# Mutating an antibody Fv against a winged helix domain protein

The target was a winged helix DNA-binding domain-containing protein from Chlorobiaceae.

Target sequence: MSLEPSKDKKDYNHQLLDKVIHARIRFAALAYLMSVPEASFVDIRDSIRATDGNLSIHLRKLEAARYVECMKSFESRKPLTNYRVTSEGREAFARYLRNVEKFCEDMPDLQVQTA

Starting heavy and light chains, each numbered sequentially: VH: QVQLVQSGGGVVQPRRSLRLSCAASGFTFDDHLMHWVRQAPGKGLEWVAVILLDPDFIYYADSVKGRFTVSRDNSKNTLYLQMNSLRAEDTSVYYCARSIDDDDDDEDNGNALDTWGQGTLVTVSS VL: QPVLTQPPSASGSPGQRVTISCSGSSSNIGSNYVNWYQQLPGTAPKLLIYSNNKRPSGVPDRFSGSKSGTSASLAISGLQSEDEAVYYCAAEGPSGSDMIVFGGGTKLTVL

The two are predicted to dock like this:
Amino acid sequence: MSLEPSKDKKDYNHQLLDKVIHARIRFAALAYLMSVPEASFVDIRDSIRATDGNLSIHLRKLEAARYVECMKSFESRKPLTNYRVTSEGREAFARYLRNVEKFCEDMPDLQVQTA
Amino acid sequence: QVQLVQSGGGVVQPRRSLRLSCAASGFTFDDHLMHWVRQAPGKGLEWVAVILLDPDFIYYADSVKGRFTVSRDNSKNTLYLQMNSLRAEDTSVYYCARSIDDDDDDEDNGNALDTWGQGTLVTVSS
Amino acid sequence: QPVLTQPPSASGSPGQRVTISCSGSSSNIGSNYVNWYQQLPGTAPKLLIYSNNKRPSGVPDRFSGSKSGTSASLAISGLQSEDEAVYYCAAEGPSGSDMIVFGGGTKLTVL
């Protein structure tokens, strides 16, 4: 007896949503980092409107999953800490978005306004 | 058992220095923000400082900026508070505290302090 | 004057329900999580409520928190003599200021 789910439609398995990405701060940080080559801690904090402490915790979780990497350097003898998304992070984010799209593909009254 | 054990308090004269230590055990020290909070005798709680998971990021209350320095040694599971140029108004019980660890939820609260040290009295007196 | 305003005292009889208020502004309570701490005489503070309404492991469910607008409230039902303590609300302050702002504390007396 096959237990394979239908691949056609209506798979609402919540485990398809990447648990590391499925958090407000981590999703926003990844989305921002996807839009730039790299960014400083302060740039990320200000762009996603996070607090310093919360961002510190969530960037560590993204690093542990290998979705972002931290790069330490100096600018005019001051420490500079930058982050960028990894190739693993880019692929994981794309998978996450595809799975969200599948959850939403059969919403007849929902319209997305394009600008 | 999650525990923070403090040391280093005492009586000092104004404009002198003192260093407080806070030794952690029973948890992964590197994964927590660490805070200092103080309480003057008979008064309420006052936040002093935080050091983030990356020890290059440290924030201070205006009342101690330029006089106090926080550091952490993750290899020794120890948090430090260096207090220079002490004043009478710095007289307080000083607490170290760690940020809450709730990895299973979307917890956005690095300023919730779920474990506190026992407190160390610092008295600045002529 | 503390940034977050609490009544300096509160009282109740065993078994009753007591609420402790905490009033702030749009830049602290209005925008950020509220945490509550209990401080028994001669001891360090203990986290009682975090993220507005969550209880850490080991805190009885008779303690509850809520937040509305720029105000927060701690409720204690089934009041017990060992609840006699000072209670502090706390929130993150505005950008460029203290990372944690505390209320002045409320001394709860059990009659």
């Amino acid at each position: 007896m096959s237990l394979e789910p239908s691949k056609d439609k209506k798979d609402y398995n919540h485990q398809l949503l990447d648990k590391v990405i499925h958090a407000r701060i981590r999703f926003a940080a990844l989305a921002y980092l996807m839009s730039v080559p790299e960014a400083s801690f302060v740039d990320i904090r200000d762009s996603i409107r996070a607090t310093d402490g919360n961002l510190s915790i969530h960037l560590r979780k993204l690093e542990a999953a290998r979705y972002v990497e931290c790069m330490k350097s100096f600018e005019s003898r001051k420490p500079l800490t930058n982050y960028r998304v990894t190739s693993e992070g880019r692929e994981a984010f794309a998978r996450y978005l595809r799975n969200v799209e599948k959850f939403c593909e059969d919403m007849p009254d929902l319209q997305v306004q394009t600008a | 058992q999650v525990q923070l054990v403090q040391s280093g308090g005492g009586v000092v004269q104004p404009r002198r220095s003192l260093r407080l230590s806070c030794a952690a055990s029973g948890f992964t020290f590197d994964d927590h923000l660490m805070h200092w909070v103080r309480q003057a005798p008979g008064k309420g709680l006052e936040w002093v400082a935080v050091i983030l998971l990356d020890p290059d990021f440290i924030y201070y209350a205006d009342s101690v900026k330029g006089r106090f320095t926080v550091s952490r040694d993750n290899s020794k599971n120890t948090l430090y508070l260096q207090m220079n140029s002490l004043r009478a108004e710095d007289t307080s019980v000083y607490y170290c505290a760690r940020s809450i660890d709730d990895d299973d939820d979307d917890e956005d609260n690095g300023n919730a302090l779920d474990t506190w040290g026992q407190g160390t009295l610092v008295t600045v007196s002529s | 004057q503390p940034v977050l305003t609490q009544p300096p005292s509160a009282s109740g009889s065993p078994g009753q329900r007591v609420t402790i208020s905490c009033s702030g502004s749009s830049s602290n309570i209005g925008s950020n999580y509220v945490n509550w701490y209990q401080q028994l005489p001669g001891t360090a503070p203990k986290l009682l409520i975090y993220s507005n309404n969550k209880r850490p492991s080991g805190v009885p469910d008779r303690f509850s928190g809520s937040k509305s607008g720029t105000s927060a409230s701690l409720a204690i039902s089934g009041l017990q003599s060992e609840d006699e303590a000072v209670y502090y609300c706390a929130a993150e302050g505005p950008s460029g200021s203290d990372m944690i702002v505390f209320g002045g504390g409320t001394k709860l007396t059990v009659l």

Every structure and binding outcome described here was computed, not measured.

1. The first round paired heavy p.Glu107Asp and p.Asp108Leu in CDR-H3. Glu107 had grazed target His58, and Asp108 had made a backbone hydrogen bond to target Asn54. The pair was expected to reduce affinity and was dropped. Leu108 kept that bond and lay against target Ile57 and His58, while Asp107 found no lasting partner; these contacts did not explain the decline.

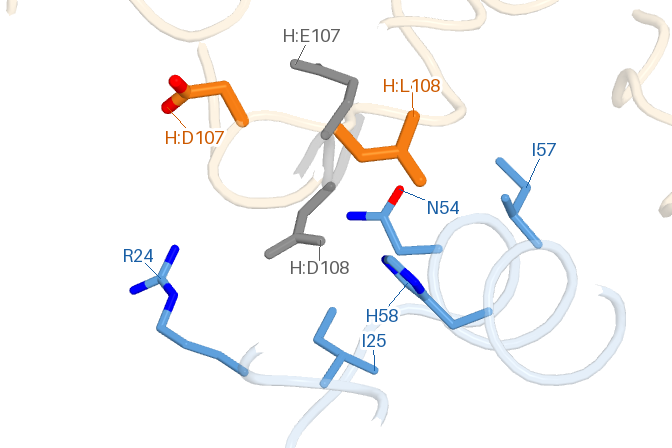
Heavy p.Asp108Leu and p.Glu107Asp near target Asn54, Ile57 and His58, with old side chains gray, new ones orange and target residues blue. Only one of the repeated predictions is pictured each time, with dashes for its possible hydrogen bonds; a bond that most other predictions lack is treated as absent in the text.

2. Heavy p.Asp108Leu returned with p.Glu107Asn, altering the same contacts with target Asn54 and His58. Affinity was expected to stay about level, so the starting design stood. Leu108 only skimmed the target, and Asn107 made no stable contact. Since only position 107 differed from round 1, a neutral amide probably suited this acidic loop better than aspartate.

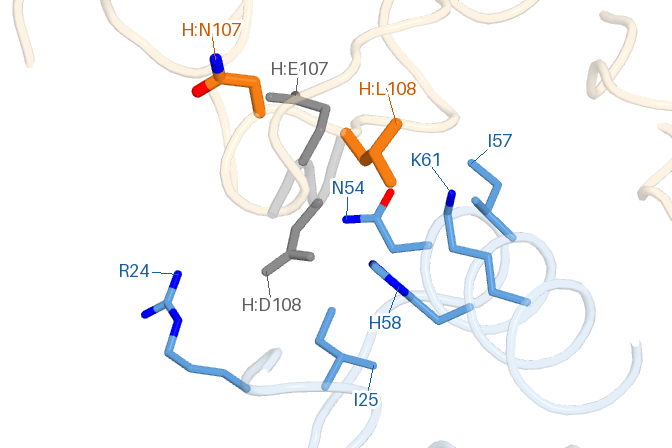
Heavy p.Asp108Leu and p.Glu107Asn near target Asn54, Ile57, His58 and Lys61.

3. This round combined heavy p.Asp101Tyr, p.Asp106Glu and p.Glu107Asn. Asp101 had lacked a steady partner, Asp106 had touched target Ala23 and formed a salt bridge with Arg24, and Glu107 had brushed target His58. No real change in affinity was expected, and none was retained. No replacement engaged the target consistently, suggesting that the bridge was dispensable here.

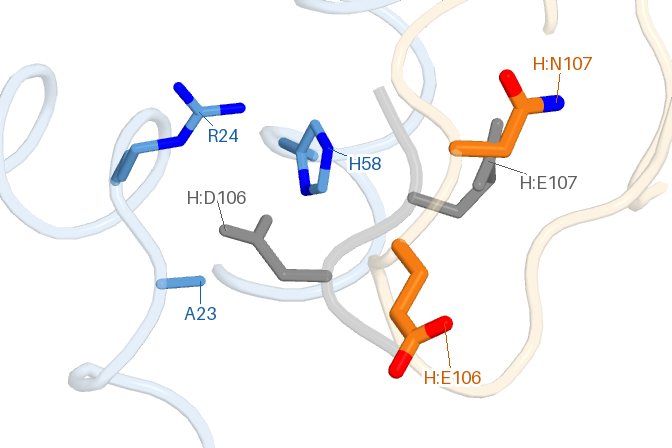
Heavy p.Asp106Glu and p.Glu107Asn near target Ala23, Arg24 and His58.

4. Heavy p.Asp56Glu came with light p.Glu92Asn. The aspartate had formed a salt bridge with target Lys72, and the glutamate had rested on target Thr51. Together they were expected to reduce affinity and were discarded. Heavy Glu56 kept the bridge and reached target Pro79 and Thr81, but light Asn92 largely left Thr51, possibly costing more than was gained.

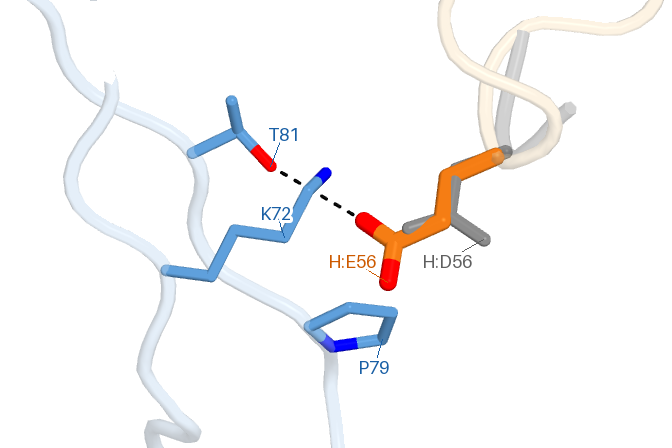
Heavy p.Asp56Glu near target Lys72, Pro79 and Thr81.

5. Next came heavy p.Leu33His and p.Glu107Asn. Leu33, in CDR-H1, had lain against target Gly53 and Ile57, and Glu107 had grazed target His58. The combination was expected to enhance affinity and became the running best. His33 preserved the packing and hydrogen-bonded to the Gly53 backbone, although heavy Leu52 and Leu53 lost hold of target Ser56. Glycine leaves its backbone accessible, so a polar ring plausibly fitted well, though Asn107, without steady contacts, may also have contributed.

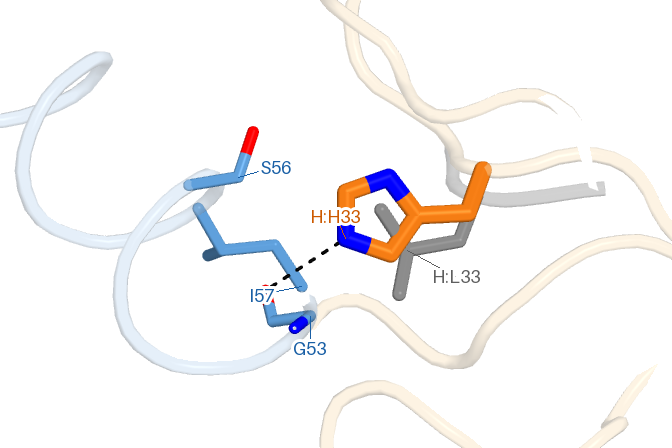
Heavy p.Leu33His near target Gly53, Ser56 and Ile57.

6. Heavy p.His33Tyr, p.Asp103Asn and p.Asp105Arg were tested together. In the running best, His33 had bonded to target Gly53, while Asp103 and Asp105 had formed salt bridges with target Lys61 and Arg26, respectively. They were expected to reduce affinity sharply and were rejected. The complex could not be modelled reliably; crowding at Gly53 and lost charge complementarity were both possible causes.

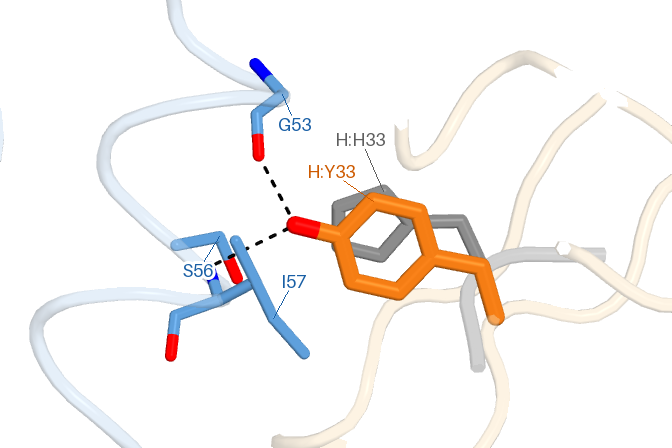
Heavy p.His33Tyr near target Gly53, Ser56 and Ile57.

7. In CDR-H2, heavy p.Leu52Arg and p.Leu53Tyr replaced leucines that had covered target Asp52 and Gly53, and target Ile57 and Arg60, respectively. This round was expected to reduce affinity greatly, leaving the running best unchanged. No trustworthy binding arrangement emerged, perhaps because larger side chains could not fit against this helix.

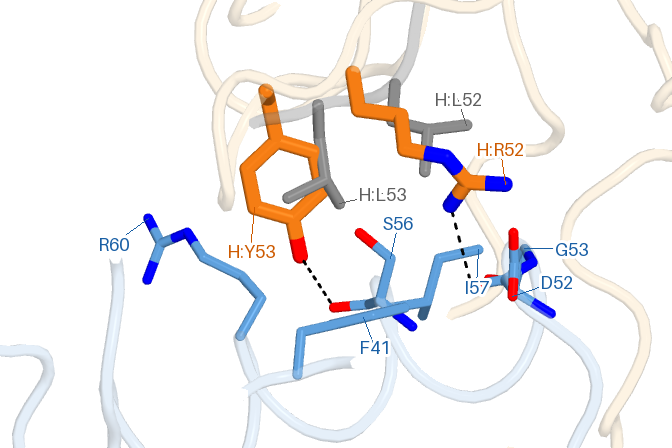
Heavy p.Leu53Tyr and p.Leu52Arg near target Asp52, Gly53, Ile57 and Arg60.

8. Heavy p.Asp30Asn accompanied p.Ser99Asp. Asp30 had made a backbone hydrogen bond to target Arg60, and Ser99 had just reached target Ile57. The pair was expected to reduce affinity substantially and was set aside. Asn30 kept its bond and Asp99 had no stable partner, while heavy Asp108 and Gly110 lost their bonds to target Asn54, as did light Tyr33 to target Arg24. A new charge at its base may have displaced CDR-H3.

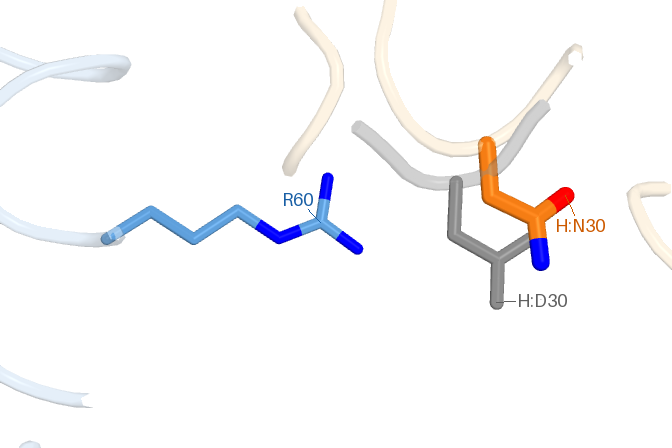
Heavy p.Asp30Asn beside target Arg60.

9. This round joined heavy p.Asp101Tyr and p.Asp108Gln. Asp101 had by now formed a salt bridge with target Lys61, while Asp108 had touched target Ile25 and hydrogen-bonded to Asn54 and His58. Expected to enhance affinity, the pair entered the running best. Tyr101 lay along target Ile57 and Lys61, and Gln108 against Ile57 and His58. Neutral polar residues may have covered the hydrophobic Ile57 more comfortably than carboxylates, though neither mutation was tested alone.

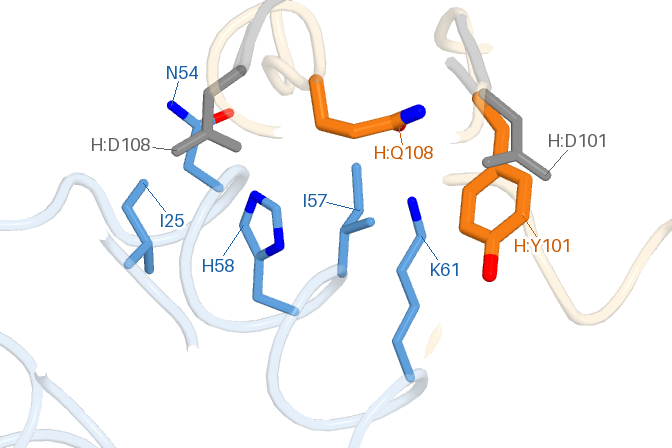
Heavy p.Asp108Gln and p.Asp101Tyr near target Asn54, Ile57, His58 and Lys61.

10. Heavy p.Gln108Ile was paired with light p.Ser95Asn. Gln108 had contacted target Ile57 and His58; Ser95 had touched target Arg45 and bonded to the Ala50 backbone. The mutations were expected to reduce affinity and were not kept. Ile108 held the packing, added target Lys61 and made a backbone bond to Asn54, while Asn95 kept Ala50 but lost Arg45. With further contacts gained elsewhere, the cause remained unclear.

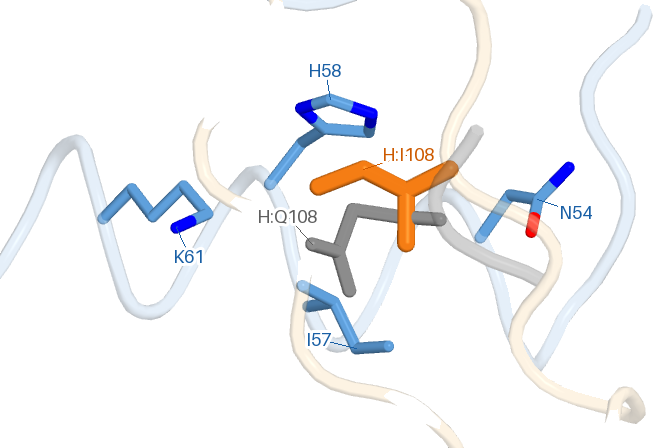
Heavy p.Gln108Ile near target Asn54, Ile57, His58 and Lys61.

11. Heavy p.Asp54Leu and light p.Tyr33His followed. Asp54 had formed a salt bridge with target Lys72, and Tyr33 had only brushed target Asn54. They were expected to reduce affinity severely and were abandoned. The binder could not be placed with confidence. Leucine cannot pair with lysine's charge, making the lost bridge the likelier, though unproven, cause.

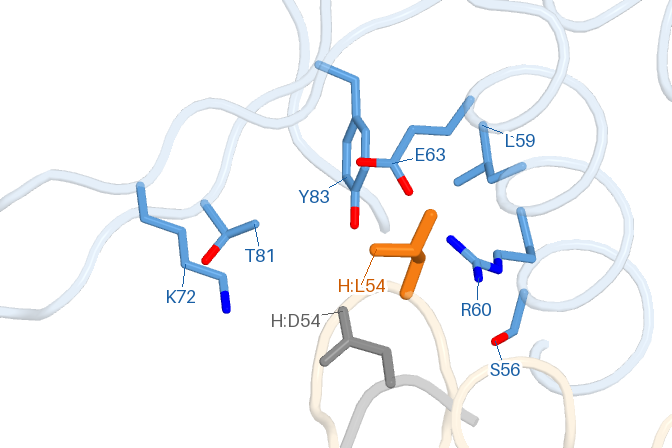
Heavy p.Asp54Leu near target Arg60, Lys72, Thr81 and Tyr83.

12. Heavy p.Tyr59Gln and p.Asp105Glu altered a tyrosine that had leaned on and hydrogen-bonded to target Asp52, and an aspartate that had skimmed target Arg26 and His58. The round was expected to reduce affinity, so the running best stood. Glu105 met target Ala23, but Gln59 scarcely reached Asp52, and light Asp98 came near that like charge. Losing the tyrosine's ring and hydroxyl plausibly hurt.

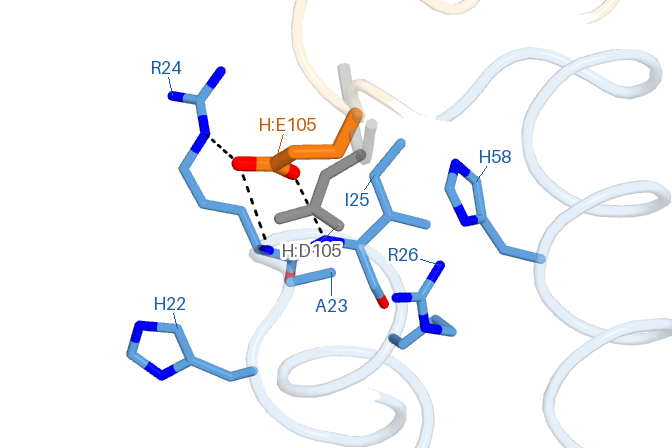
Heavy p.Asp105Glu near target Ala23, Arg26 and His58.

13. Heavy p.Asp31Glu was combined with p.Gly110Asn. Asp31 had formed a salt bridge with target Arg60, and Gly110 had lightly touched target Gly53 and Asn54. Affinity was expected to remain much the same, and neither was adopted. Glu31 lost the bridge while Asn110 hydrogen-bonded to Asn54, so the effects may have cancelled.

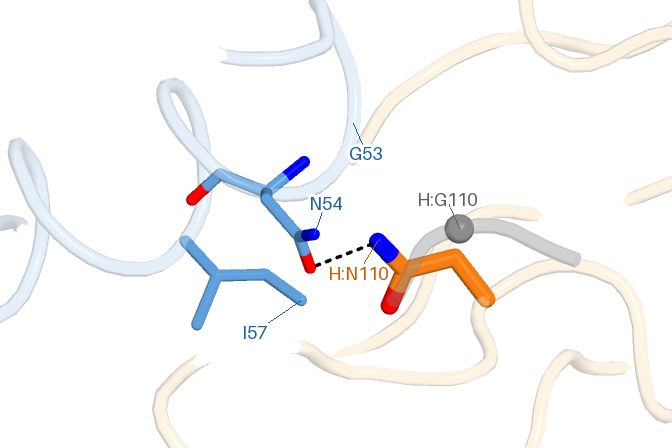
Heavy p.Gly110Asn near target Gly53, Asn54 and Ile57.

14. This round brought heavy p.Asp106Glu and p.Gly110Thr with light p.Asp98Glu. Neither aspartate had a steady partner in the running best, and Gly110 had grazed target Gly53 and Asn54. The set was expected to enhance affinity and became the running best. Glu106 lay against target Arg24 in a salt bridge, Thr110 settled on Gly53, and light Glu98 stayed unengaged. Longer reach and closer packing probably helped, but Glu106 had made no such bridge in round 3, so its context seemed to matter.

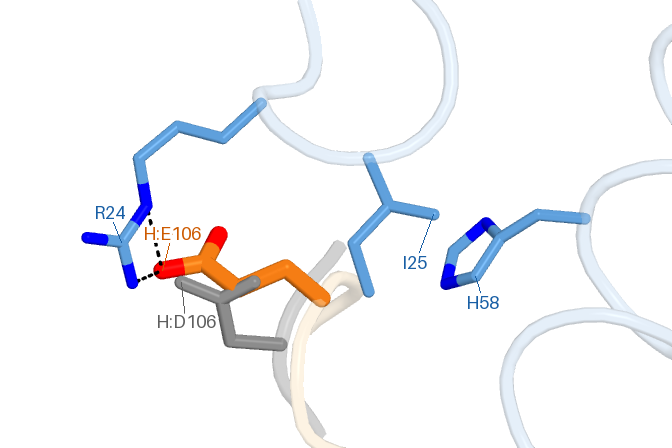
Heavy p.Asp106Glu near target Arg24, Ile25 and His58.

15. Heavy p.Asp30Gln, p.Leu53Tyr and p.Phe57Asn came next. Asp30 and Leu53 had made backbone bonds to target Arg60, Leu53 had also covered target Ile57, and Phe57 had rested on target Phe41 and Thr81. They were expected to reduce affinity drastically and were rejected. As in round 7, which shared Tyr53, no reliable complex emerged. Excess bulk there, or lost aromatic packing at 57, could have been responsible.

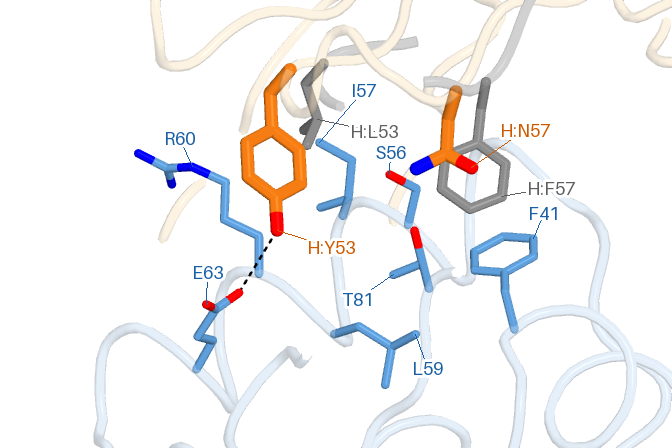
Heavy p.Leu53Tyr and p.Phe57Asn near target Phe41, Ile57, Arg60 and Thr81.

16. Heavy p.Asp30Glu and p.Asp54Gly changed residues that had held target Arg60 by a backbone bond and Lys72 by a salt bridge, respectively. The pair was expected to reduce affinity steeply and was dropped. Glu30 only brushed Arg60, Gly54 only grazed target Tyr83, and heavy His33 traded its bond to target Gly53 for one to Ser56. As in round 11, losing Asp54 may have unseated the interface.

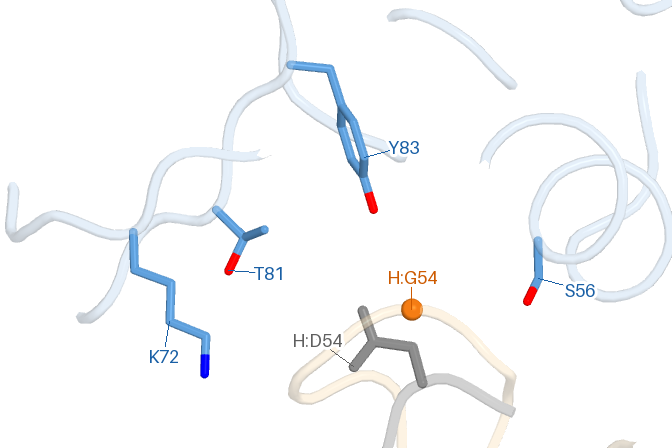
Heavy p.Asp54Gly near target Lys72, Thr81 and Tyr83.

The best design overall came from round 14. It carried heavy p.Leu33His, p.Asp101Tyr, p.Asp106Glu, p.Glu107Asn, p.Asp108Gln and p.Gly110Thr, plus light p.Asp98Glu. Its interface was confidently modelled, and the mutations together were expected to enhance affinity greatly over the start.

Final sequences: VH: QVQLVQSGGGVVQPRRSLRLSCAASGFTFDDHHMHWVRQAPGKGLEWVAVILLDPDFIYYADSVKGRFTVSRDNSKNTLYLQMNSLRAEDTSVYYCARSIYDDDDENQNTNALDTWGQGTLVTVSS VL: QPVLTQPPSASGSPGQRVTISCSGSSSNIGSNYVNWYQQLPGTAPKLLIYSNNKRPSGVPDRFSGSKSGTSASLAISGLQSEDEAVYYCAAEGPSGSEMIVFGGGTKLTVL

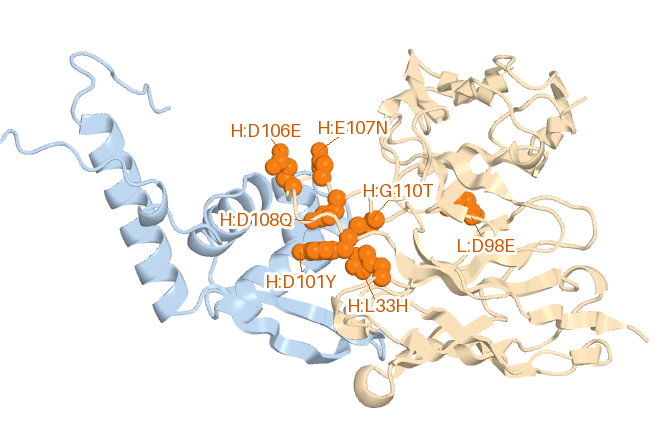
The final complex, with the target pale blue, the binder pale orange and side chains that differ from the start as orange spheres.

For this target, the predictions favored close, partly polar coverage of the helix bearing Asp52, Gly53, Asn54 and Ile57. On the heavy chain, that meant histidine at 33 and threonine at 110 against Gly53, leucines at 52 and 53, tyrosine at 59 on Asp52, and tyrosine at 101 with glutamine at 108 over Ile57. Around this core they favored acids facing the target's basic residues: heavy Asp30 and Asp31 at Arg60, Asp54 and Asp56 at Lys72, and Glu106 at Arg24. Heavy Phe57 supplied aromatic packing against target Phe41.

The predictions argued against removing heavy Asp30, Asp54 or Tyr59, enlarging heavy His33, Leu52 or Leu53, and placing an acid at heavy 99; aliphatic residues at heavy 108 showed no advantage. Because every round combined mutations, these preferences remained inferences about individual positions.